# Reshaping a minibinder for the UPF0225 protein BJP39_16495

Our target was the UPF0225 protein BJP39_16495: MRADGPCPCGLPTAYAACCGRFHAGTEAAPTPELLMRSRYSAFVVRDEPYLLRTWAAATRPDGVDFDPELHWTGLEILAASDGTLFHTTGTVMFTAHYTRAGTPGALREHSRFEKTDGRWVYVDGSFD

And we began with this helical minibinder of 88 residues: DVEEARRALLEILIVVYQMFPLKRKEDKKKMRKLMDKLQRGEDIDDDELDKIIFLLIRRLRRAKGSRAYRSIARELESAYRAFKRARR

The predicted pose of the binder on its target:
Amino acid sequence: MRADGPCPCGLPTAYAACCGRFHAGTEAAPTPELLMRSRYSAFVVRDEPYLLRTWAAATRPDGVDFDPELHWTGLEILAASDGTLFHTTGTVMFTAHYTRAGTPGALREHSRFEKTDGRWVYVDGSFD
Amino acid sequence: DVEEARRALLEILIVVYQMFPLKRKEDKKKMRKLMDKLQRGEDIDDDELDKIIFLLIRRLRRAKGSRAYRSIARELESAYRAFKRARR
């Protein structure tokens, strides 16, 4: 991923100044929406360590395996819960667009997040 | 309808492949081939389908955080059953 290229998450900011800050570990994502965007970008750049460290310990898998035929092509946030200081749980509903083996598709997820030790982490999701 | 059932099964498999990986390389390859066939609408041998789906359900039921993964396993089983019924 080029540091000065567009962030995969869809925000109009260069990767290094957007999700790249979270991937580098210099900042933690401050809201459920930004965490979801950063995890989407981590799937794009195949950053397994970031995915694992932003996963709730209770639901964290042993690892992440990246499908070489799967290419993420866009992220659409449909709804996101408020991430203010008083909230310790949150949700994000999104559509992630992809091509797989050259064929386009889309995946919709309703994701749950929680705040642990002052940082948002991904818990799990449901799909429709 | 078979197209809706096929799509639902594929979507769950995309998630499971990456977030709950099978350990053996050969099983990963078989899973990818299954997903290719689902995506292209190709005919799928029942033995090929059944072996992969049951392996995935077993893996999900044994993983840490089993309550959440049991929910995903139920969704996978439901999509699998719907797909098999729709093909007949």
């Amino acid at each position: 991923m080029r540091a000065d290229g567009p962030c995969p998450c869809g925000l109009p900011t260069a990767y290094a100044a957007c999700c790249g800050r979270f991937h580098a570990g210099t900042e933690a994502a401050p809201t459920p929406e930004l965490l979801m965007r950063s995890r989407y970008s981590a799937f794009v750049v195949r950053d397994e360590p970031y995915l694992l460290r932003t996963w709730a310990a209770a639901t964290r898998p042993d690892g992440v395996d990246f499908d070489p035929e799967l290419h993420w092509t866009g992220l659409e946030i449909l709804a996101a819960s408020d991430g203010t200081l008083f909230h310790t749980t949150g949700t994000v509903m999104f559509t992630a667009h992809y091509t797989r083996a050259g064929t386009p598709g889309a995946l919709r997820e309703h994701s749950r997040f929680e705040k642990t030790d002052g940082r948002w982490v991904y818990v799990d999701g449901s799909f429709d | 309808d078979v197209e809706e059932a096929r799509r639902a099964l594929l979507e769950i498999l995309i998630v499971v492949y990456q977030m709950f990986p099978l350990k053996r390389k050969e099983d990963k390859k078989k899973m990818r081939k299954l997903m290719d066939k689902l995506q292209r609408g190709e005919d799928i041998d029942d033995d090929e389908l059944d072996k992969i789906i049951f392996l995935l359900i077993r893996r999900l039921r044994r993983a840490k955080g089993s309550r959440a993964y049991r929910s995903i396993a139920r969704e996978l089983e439901s999509a699998y059953r719907a797909f098999k019924r729709a093909r007949r």

Let's get our bearings at the site. A long target loop ran through it, carrying T59, P61 and the acidic D62, D65 and D67. Nearby lay the target's hydrophobic F43, W55, L70, W72, Y98, L107 and F127, along with the positively charged R100. The binder met this surface with helix 1, the loop after it, and helices 2 and 4.

Nothing here was measured at the bench; the structures and the effects on binding were all computed. A script chose each swap, and each variant was compared with the best design so far, which I'll call the working design.

## Y17E

We start on binder helix 1, where Y17 rested against the target's D67 and was swapped for glutamate. Per the model, Y17E probably impaired recognition of the target severely. No reliable bound arrangement emerged. A plausible reading is that the swap removed a broad ring and put negative charge beside an already acidic loop. Y17 stayed.

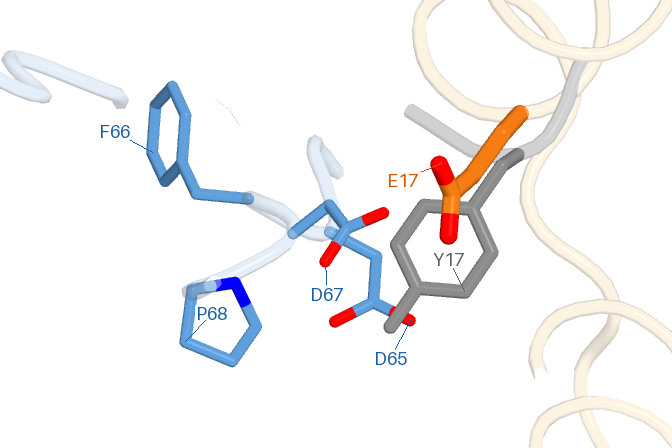
Y17E, with the old side chain in gray, the new one in orange, and target residues D65, F66, D67 and P68 in blue. Here and below, any dashes link polar atoms that lie close in one sampled model; the discussion ignores those that don't recur across predictions.

## Q18I

Next door, the binder's Q18 became isoleucine. The glutamine had lain against target D65 and F66, with a main-chain hydrogen bond to D65 and a side-chain one to the backbone of D67. The predicted effect of Q18I on binding was negative. Isoleucine touched target F43 and W72 instead, and binder P21 left target G63. Apparently the new hydrophobic contact did not repay the lost hold on the loop, and Q18 remained.

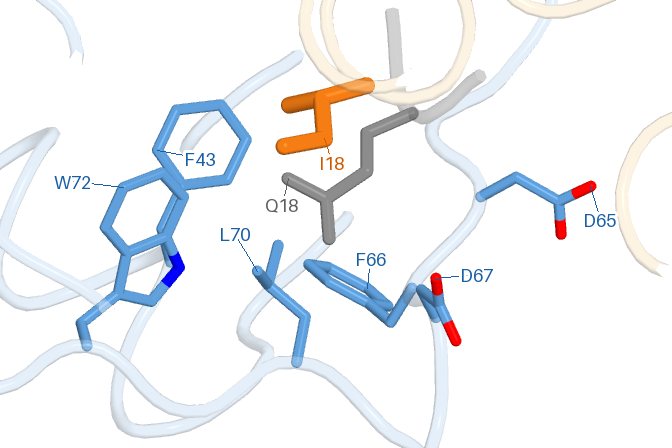
Q18I among target residues F43, D65, F66, D67, L70 and W72.

## M35E

Over on helix 2, binder M35, which leaned on the target's R100, was changed to glutamate. Relative to the working design, M35E made a far poorer predicted binder. You might have expected a salt bridge, but the model could not place this variant with confidence. Perhaps that spot needed methionine's flexible, nonpolar surface alongside the arginine. The swap was dropped.

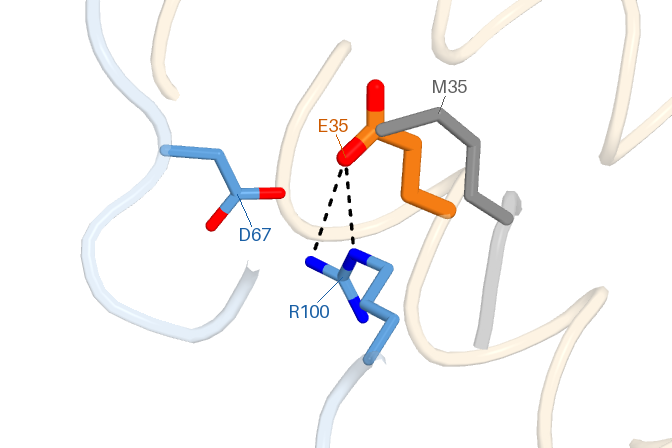
M35E beside the target's D67 and R100.

## M19Q

Back on helix 1, glutamine replaced binder M19, which had nestled against target W55 and Y122. In the predictions, M19Q underperformed the working design by a wide margin, and its position on the target was uncertain. The two side chains are similar in length, so the likely trouble was a polar amide in aromatic surroundings. Methionine was retained.

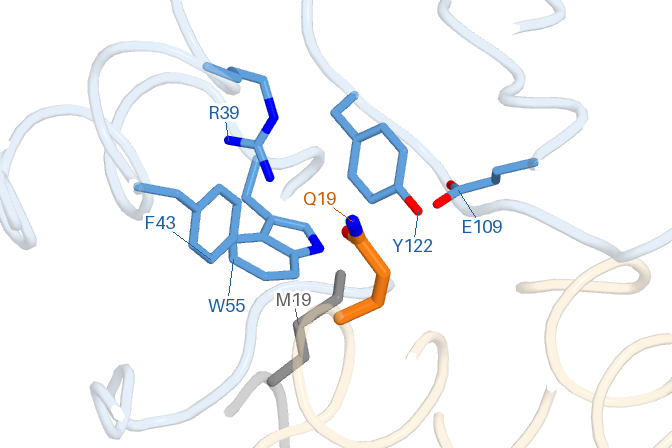
M19Q with target residues R39, F43, W55, E109 and Y122.

## Y17R

Now binder Y17, the neighbor of target D67, was swapped for arginine. For this binder, Y17R was predicted to hinder binding. The arginine did form salt bridges with target D65 and D67, but it also came near the positive R100. Meanwhile binder K28 lost its salt bridge to D65, and binder R32 left target P68. The new ion pairs seem to have come at the expense of existing contacts. With neither charge matching the neutral ring, tyrosine stayed.

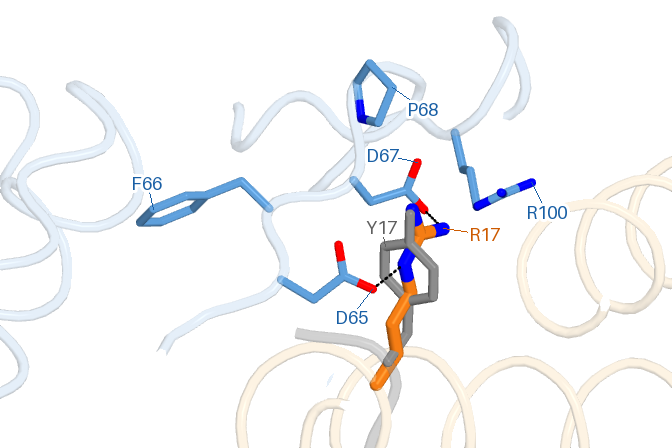
Y17R near the target's D65, F66, D67, P68 and R100.

## Q18R

Arginine was also tried at binder Q18, which hydrogen-bonded to the target backbone at D65 and D67. Q18R was expected to lower affinity for the target sharply, and it gave no trustworthy complex. Taken with the isoleucine result, this suggested a position suited to a neutral polar side chain, where arginine's length and charge were hard to accommodate. The working design was unchanged.

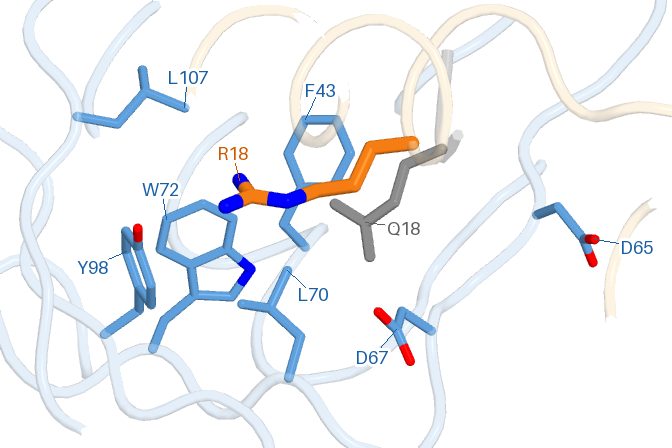
Q18R laid onto the earlier design's pose, with target residues including F43, D65, D67, W72 and Y98.

## Y69S

Let's move to helix 4, where binder Y69 lay against target T59 and hydrogen-bonded to its backbone. It became serine. According to the model, Y69S probably impaired recognition badly. Serine made no lasting contact with the target. Elsewhere, binder Q39 gained a hydrogen bond to target T103, while binder Q18 lost its packing against D65. Serine kept a hydroxyl but presumably lacked the reach to use it, and the swap was set aside.

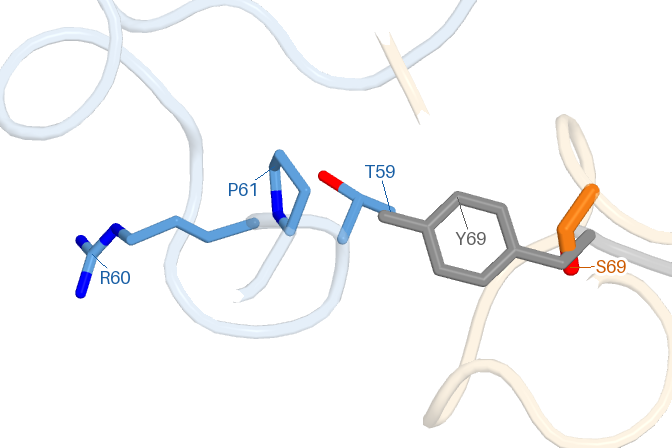
Y69S beside target residues T59, R60 and P61.

## Y69Q

The same binder tyrosine, with its hold on target T59, was then exchanged for glutamine, a longer polar residue than serine. The computed effect on binding was strongly negative. No dependable placement was found, so I can only infer that a flexible amide was a poor substitute for a rigid ring. Y69 remained.

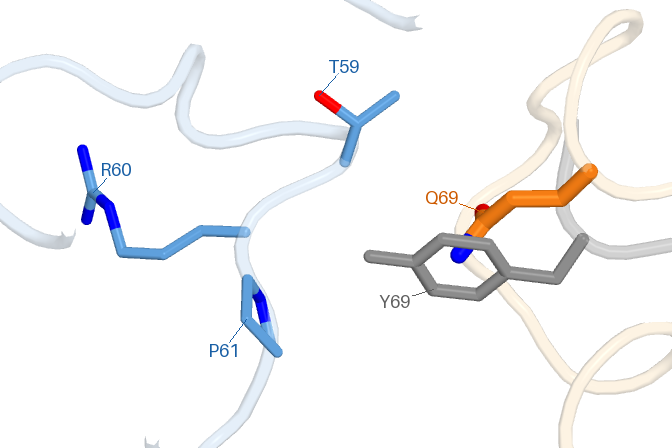
Y69Q with the target's T59, R60 and P61.

## Y69I

Another variant put hydrophobic isoleucine in place of binder Y69, opposite target T59. Compared with the working design, Y69I made a poorer binder in the model, though the drop was smaller than with serine or glutamine. Isoleucine found no persistent partner on the target. Nonpolar bulk may have replaced part of the ring's role, without its reach or hydrogen bond. The swap was not kept.

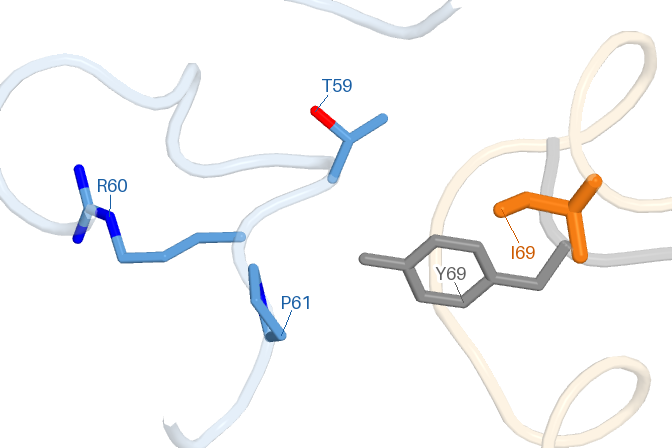
Y69I next to T59, R60 and P61 of the target.

## F20Q

Binder F20, in the loop after helix 1, had no consistent contact with the target. It was changed to glutamine. As modelled, F20Q fell far short of the working design, with no convincing bound structure. Target contacts don't explain this one, although the ring may have supported the binder's own loop. Phenylalanine stayed.

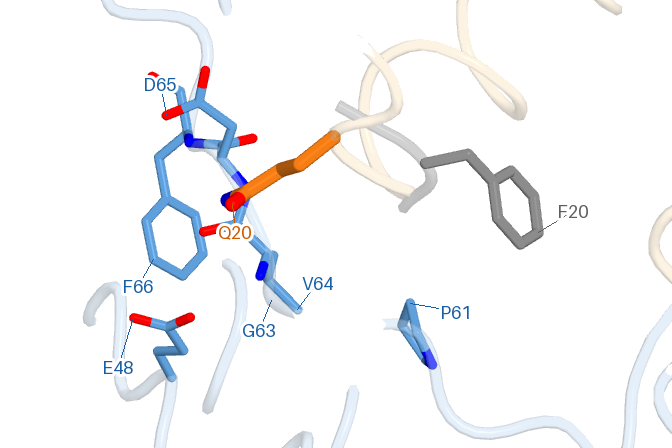
F20Q superimposed on the earlier design's pose, with target residues E48, P61, G63, V64, D65 and F66.

## Y69E

Here glutamate replaced binder Y69, the partner of target T59. Y69E was predicted to hinder binding greatly. The glutamate did not engage the target steadily, and binder R67 ended up near the like-charged target R112. Farther off, binder Q18 lost contacts with target D65 and D67, as did binder P21 with G63. Trading the ring for a charge seemingly disturbed the fit along the whole loop, and the variant was discarded.

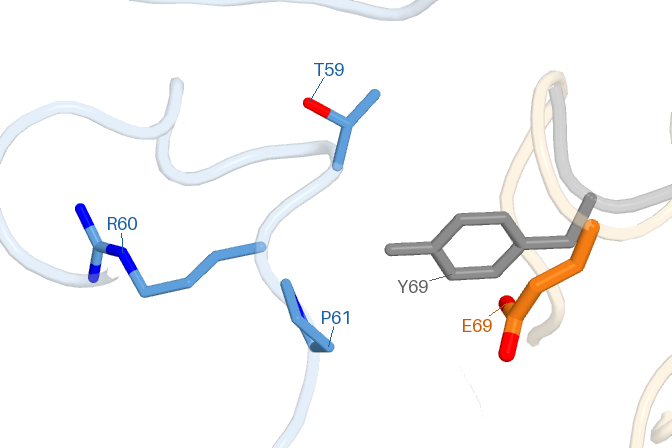
Y69E alongside target residues T59, R60 and P61.

## L10I

On helix 1, binder L10 made no sustained contact with the target, and it was swapped for its isomer, isoleucine. L10I was expected to raise affinity for the target. The new side chain only grazed target Y98, but other contacts changed. Binder Q18, P21 and R32 picked up target F43, V64 and D67, respectively. In exchange, binder V15 left L107, M19 left Y122, and Q18 gave up its hydrogen bond to D67. The benefit may have come from a subtle reseating of the helix. This variant became the working design.

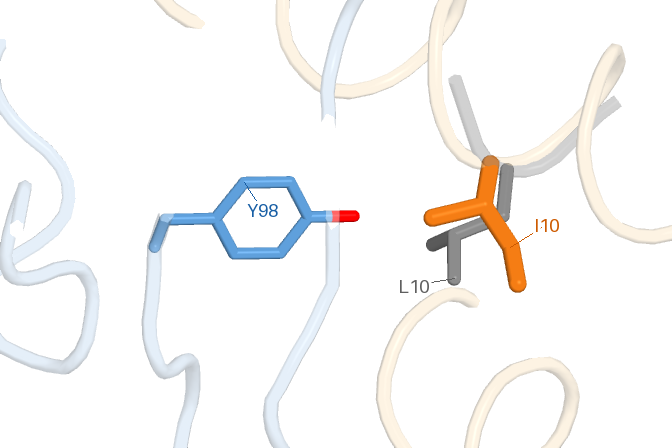
L10I with the target's Y98.

## Y69H

With L10I in place, binder Y69 sat against target P61 and hydrogen-bonded to the backbone of D62. It was swapped for histidine. Per the model, Y69H probably impaired recognition of the target. Histidine held no stable contact there. Binder I72 reached target F127 and Q18 regained its bond to D67, but the packing on F43, V64 and D67 that had arrived with L10I disappeared. Like the other replacements, the smaller ring apparently could not span the gap as tyrosine did. Y69 was kept.

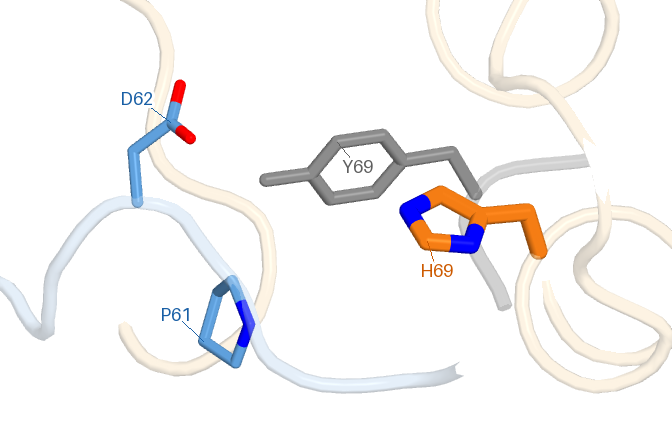
Y69H beside target residues P61 and D62.

## K28Y

On helix 2, binder K28 formed a salt bridge with target D65, and this variant made it tyrosine. The modelled effect of K28Y on binding was heavily negative. The ring lay against D65, but the binder shifted. Its V15 and Y17 gained contacts, while Q18 lost its main-chain hydrogen bond with D65 and P21 came away from target G63 and V64. The charge pair had probably helped align the binder with the loop, and lysine stayed.

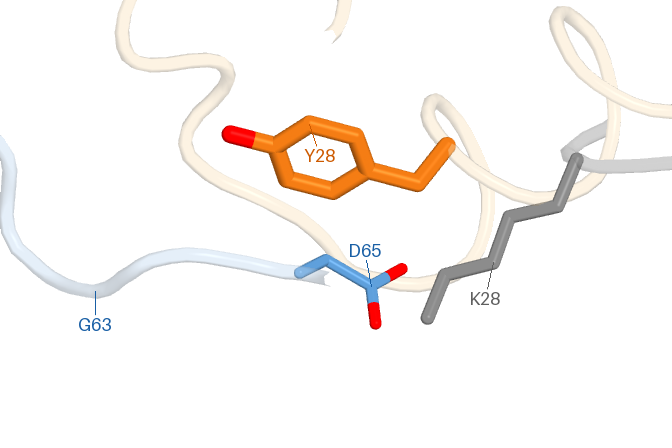
K28Y near the target's G63 and D65.

## R32F

One turn along, phenylalanine replaced binder R32, which touched target D67 and hydrogen-bonded through its own backbone to target R100. Relative to the working design, R32F made a much poorer predicted binder. How it would sit on the target was unresolved. A hydrophobic ring was plausibly a bad match for this charged patch, and the swap was dropped.

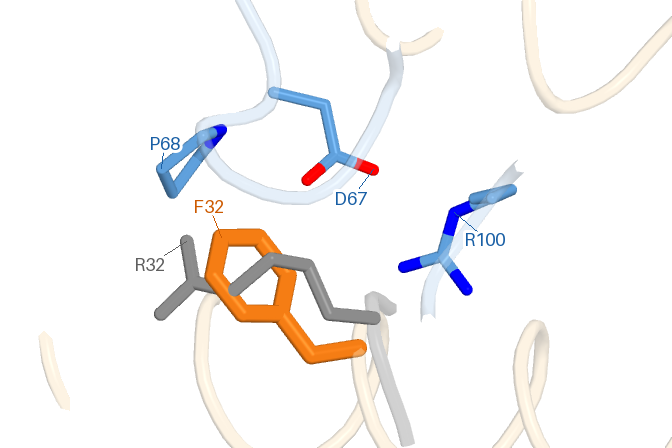
R32F overlaid on the earlier design's pose, with target residues D67, P68 and R100.

## E11D

Returning to helix 1, binder E11, which rested on target L107, was shortened to aspartate. In the predictions, E11D outperformed the working design. Aspartate kept the L107 contact and added a hydrogen bond to target Y98. At target R100, binder Q39 gained a hydrogen bond while binder R32 lost one. Since the charge was unchanged, the likely advantage was geometry, with the shorter chain presenting its carboxylate to the tyrosine hydroxyl. E11D was carried forward alongside L10I.

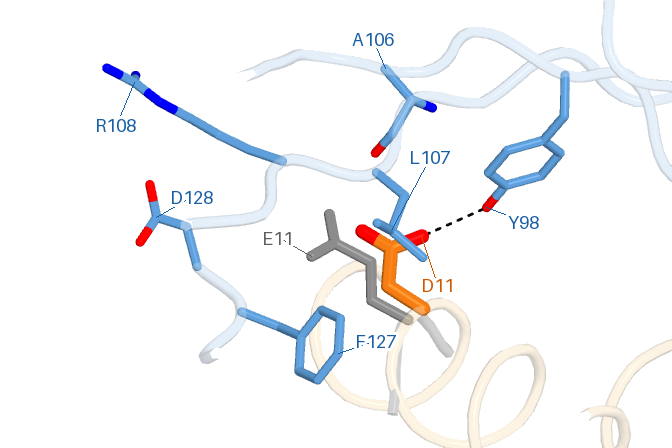
E11D among target residues Y98, A106, L107, R108, F127 and D128.

## Q39S

Binder Q39, on helix 2, lay against target R100 and hydrogen-bonded to both its backbone and its side chain. It became serine. For this binder, Q39S was predicted to help binding. The serine's backbone bonded to target T103, the backbone of binder M35 bonded to R100, and binder Y17 gained contact with F66. Binder R32 left D67, and binder D36 was no longer close to the like-charged target E69. The smaller residue may have let helix 2 settle more comfortably. Q39S joined the working design.

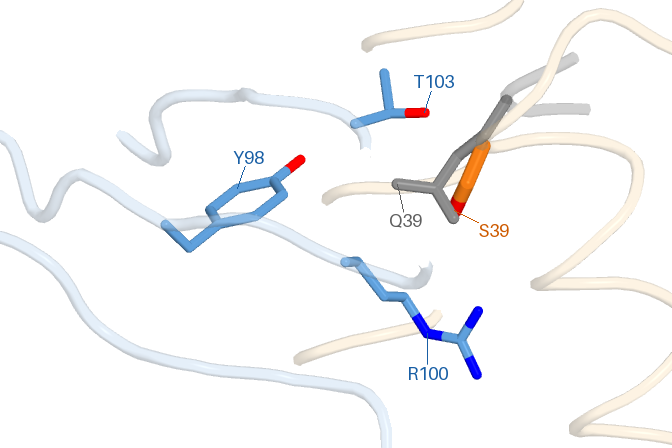
Q39S with the target's Y98, R100 and T103.

## What this target wants from a binder

The best design overall combined L10I, E11D and Q39S. It had a confidently modelled interface and was predicted to bind far better than the starting design.

Here is its sequence: DVEEARRALIDILIVVYQMFPLKRKEDKKKMRKLMDKLSRGEDIDDDELDKIIFLLIRRLRRAKGSRAYRSIARELESAYRAFKRARR

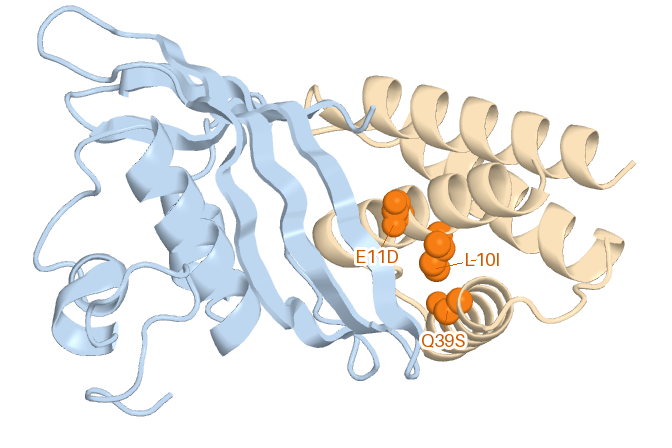
The whole final complex, with the target in pale blue, the binder in pale orange, and the side chains changed by L10I, E11D and Q39S as orange spheres.

So what should you take away? On binder helix 1, the predictions favored nonpolar side chains against the target's aromatics, notably M19 on W55. Binder I14 lay against W72 and Y98, and I12 and V15 against F127, though those positions were never varied. The predictions also preferred isoleucine at binder position 10 and a short acid at 11, within reach of target Y98.

Along the target's acidic loop, they favored the binder's aromatic Y17, the neutral polar Q18 with its main-chain bond to D65, and positive residues at 28 and 32. Near target R100 and T103, they favored methionine at 35 and a small serine at 39, with the untested binder D36 supplying a salt bridge. On helix 4, tyrosine at 69, reaching target P61 and D62, beat every replacement tried.

The predictions argued against putting charge at binder positions 17, 18, 35 or 69, isoleucine at 18, a polar amide at 19 or 20, or an aromatic ring at 28 or 32. An opposite charge nearby was no guarantee of a gain, and a residue with no steady target contact could still matter. What they rewarded were modest changes in side-chain shape and length around an interface that stayed largely in place.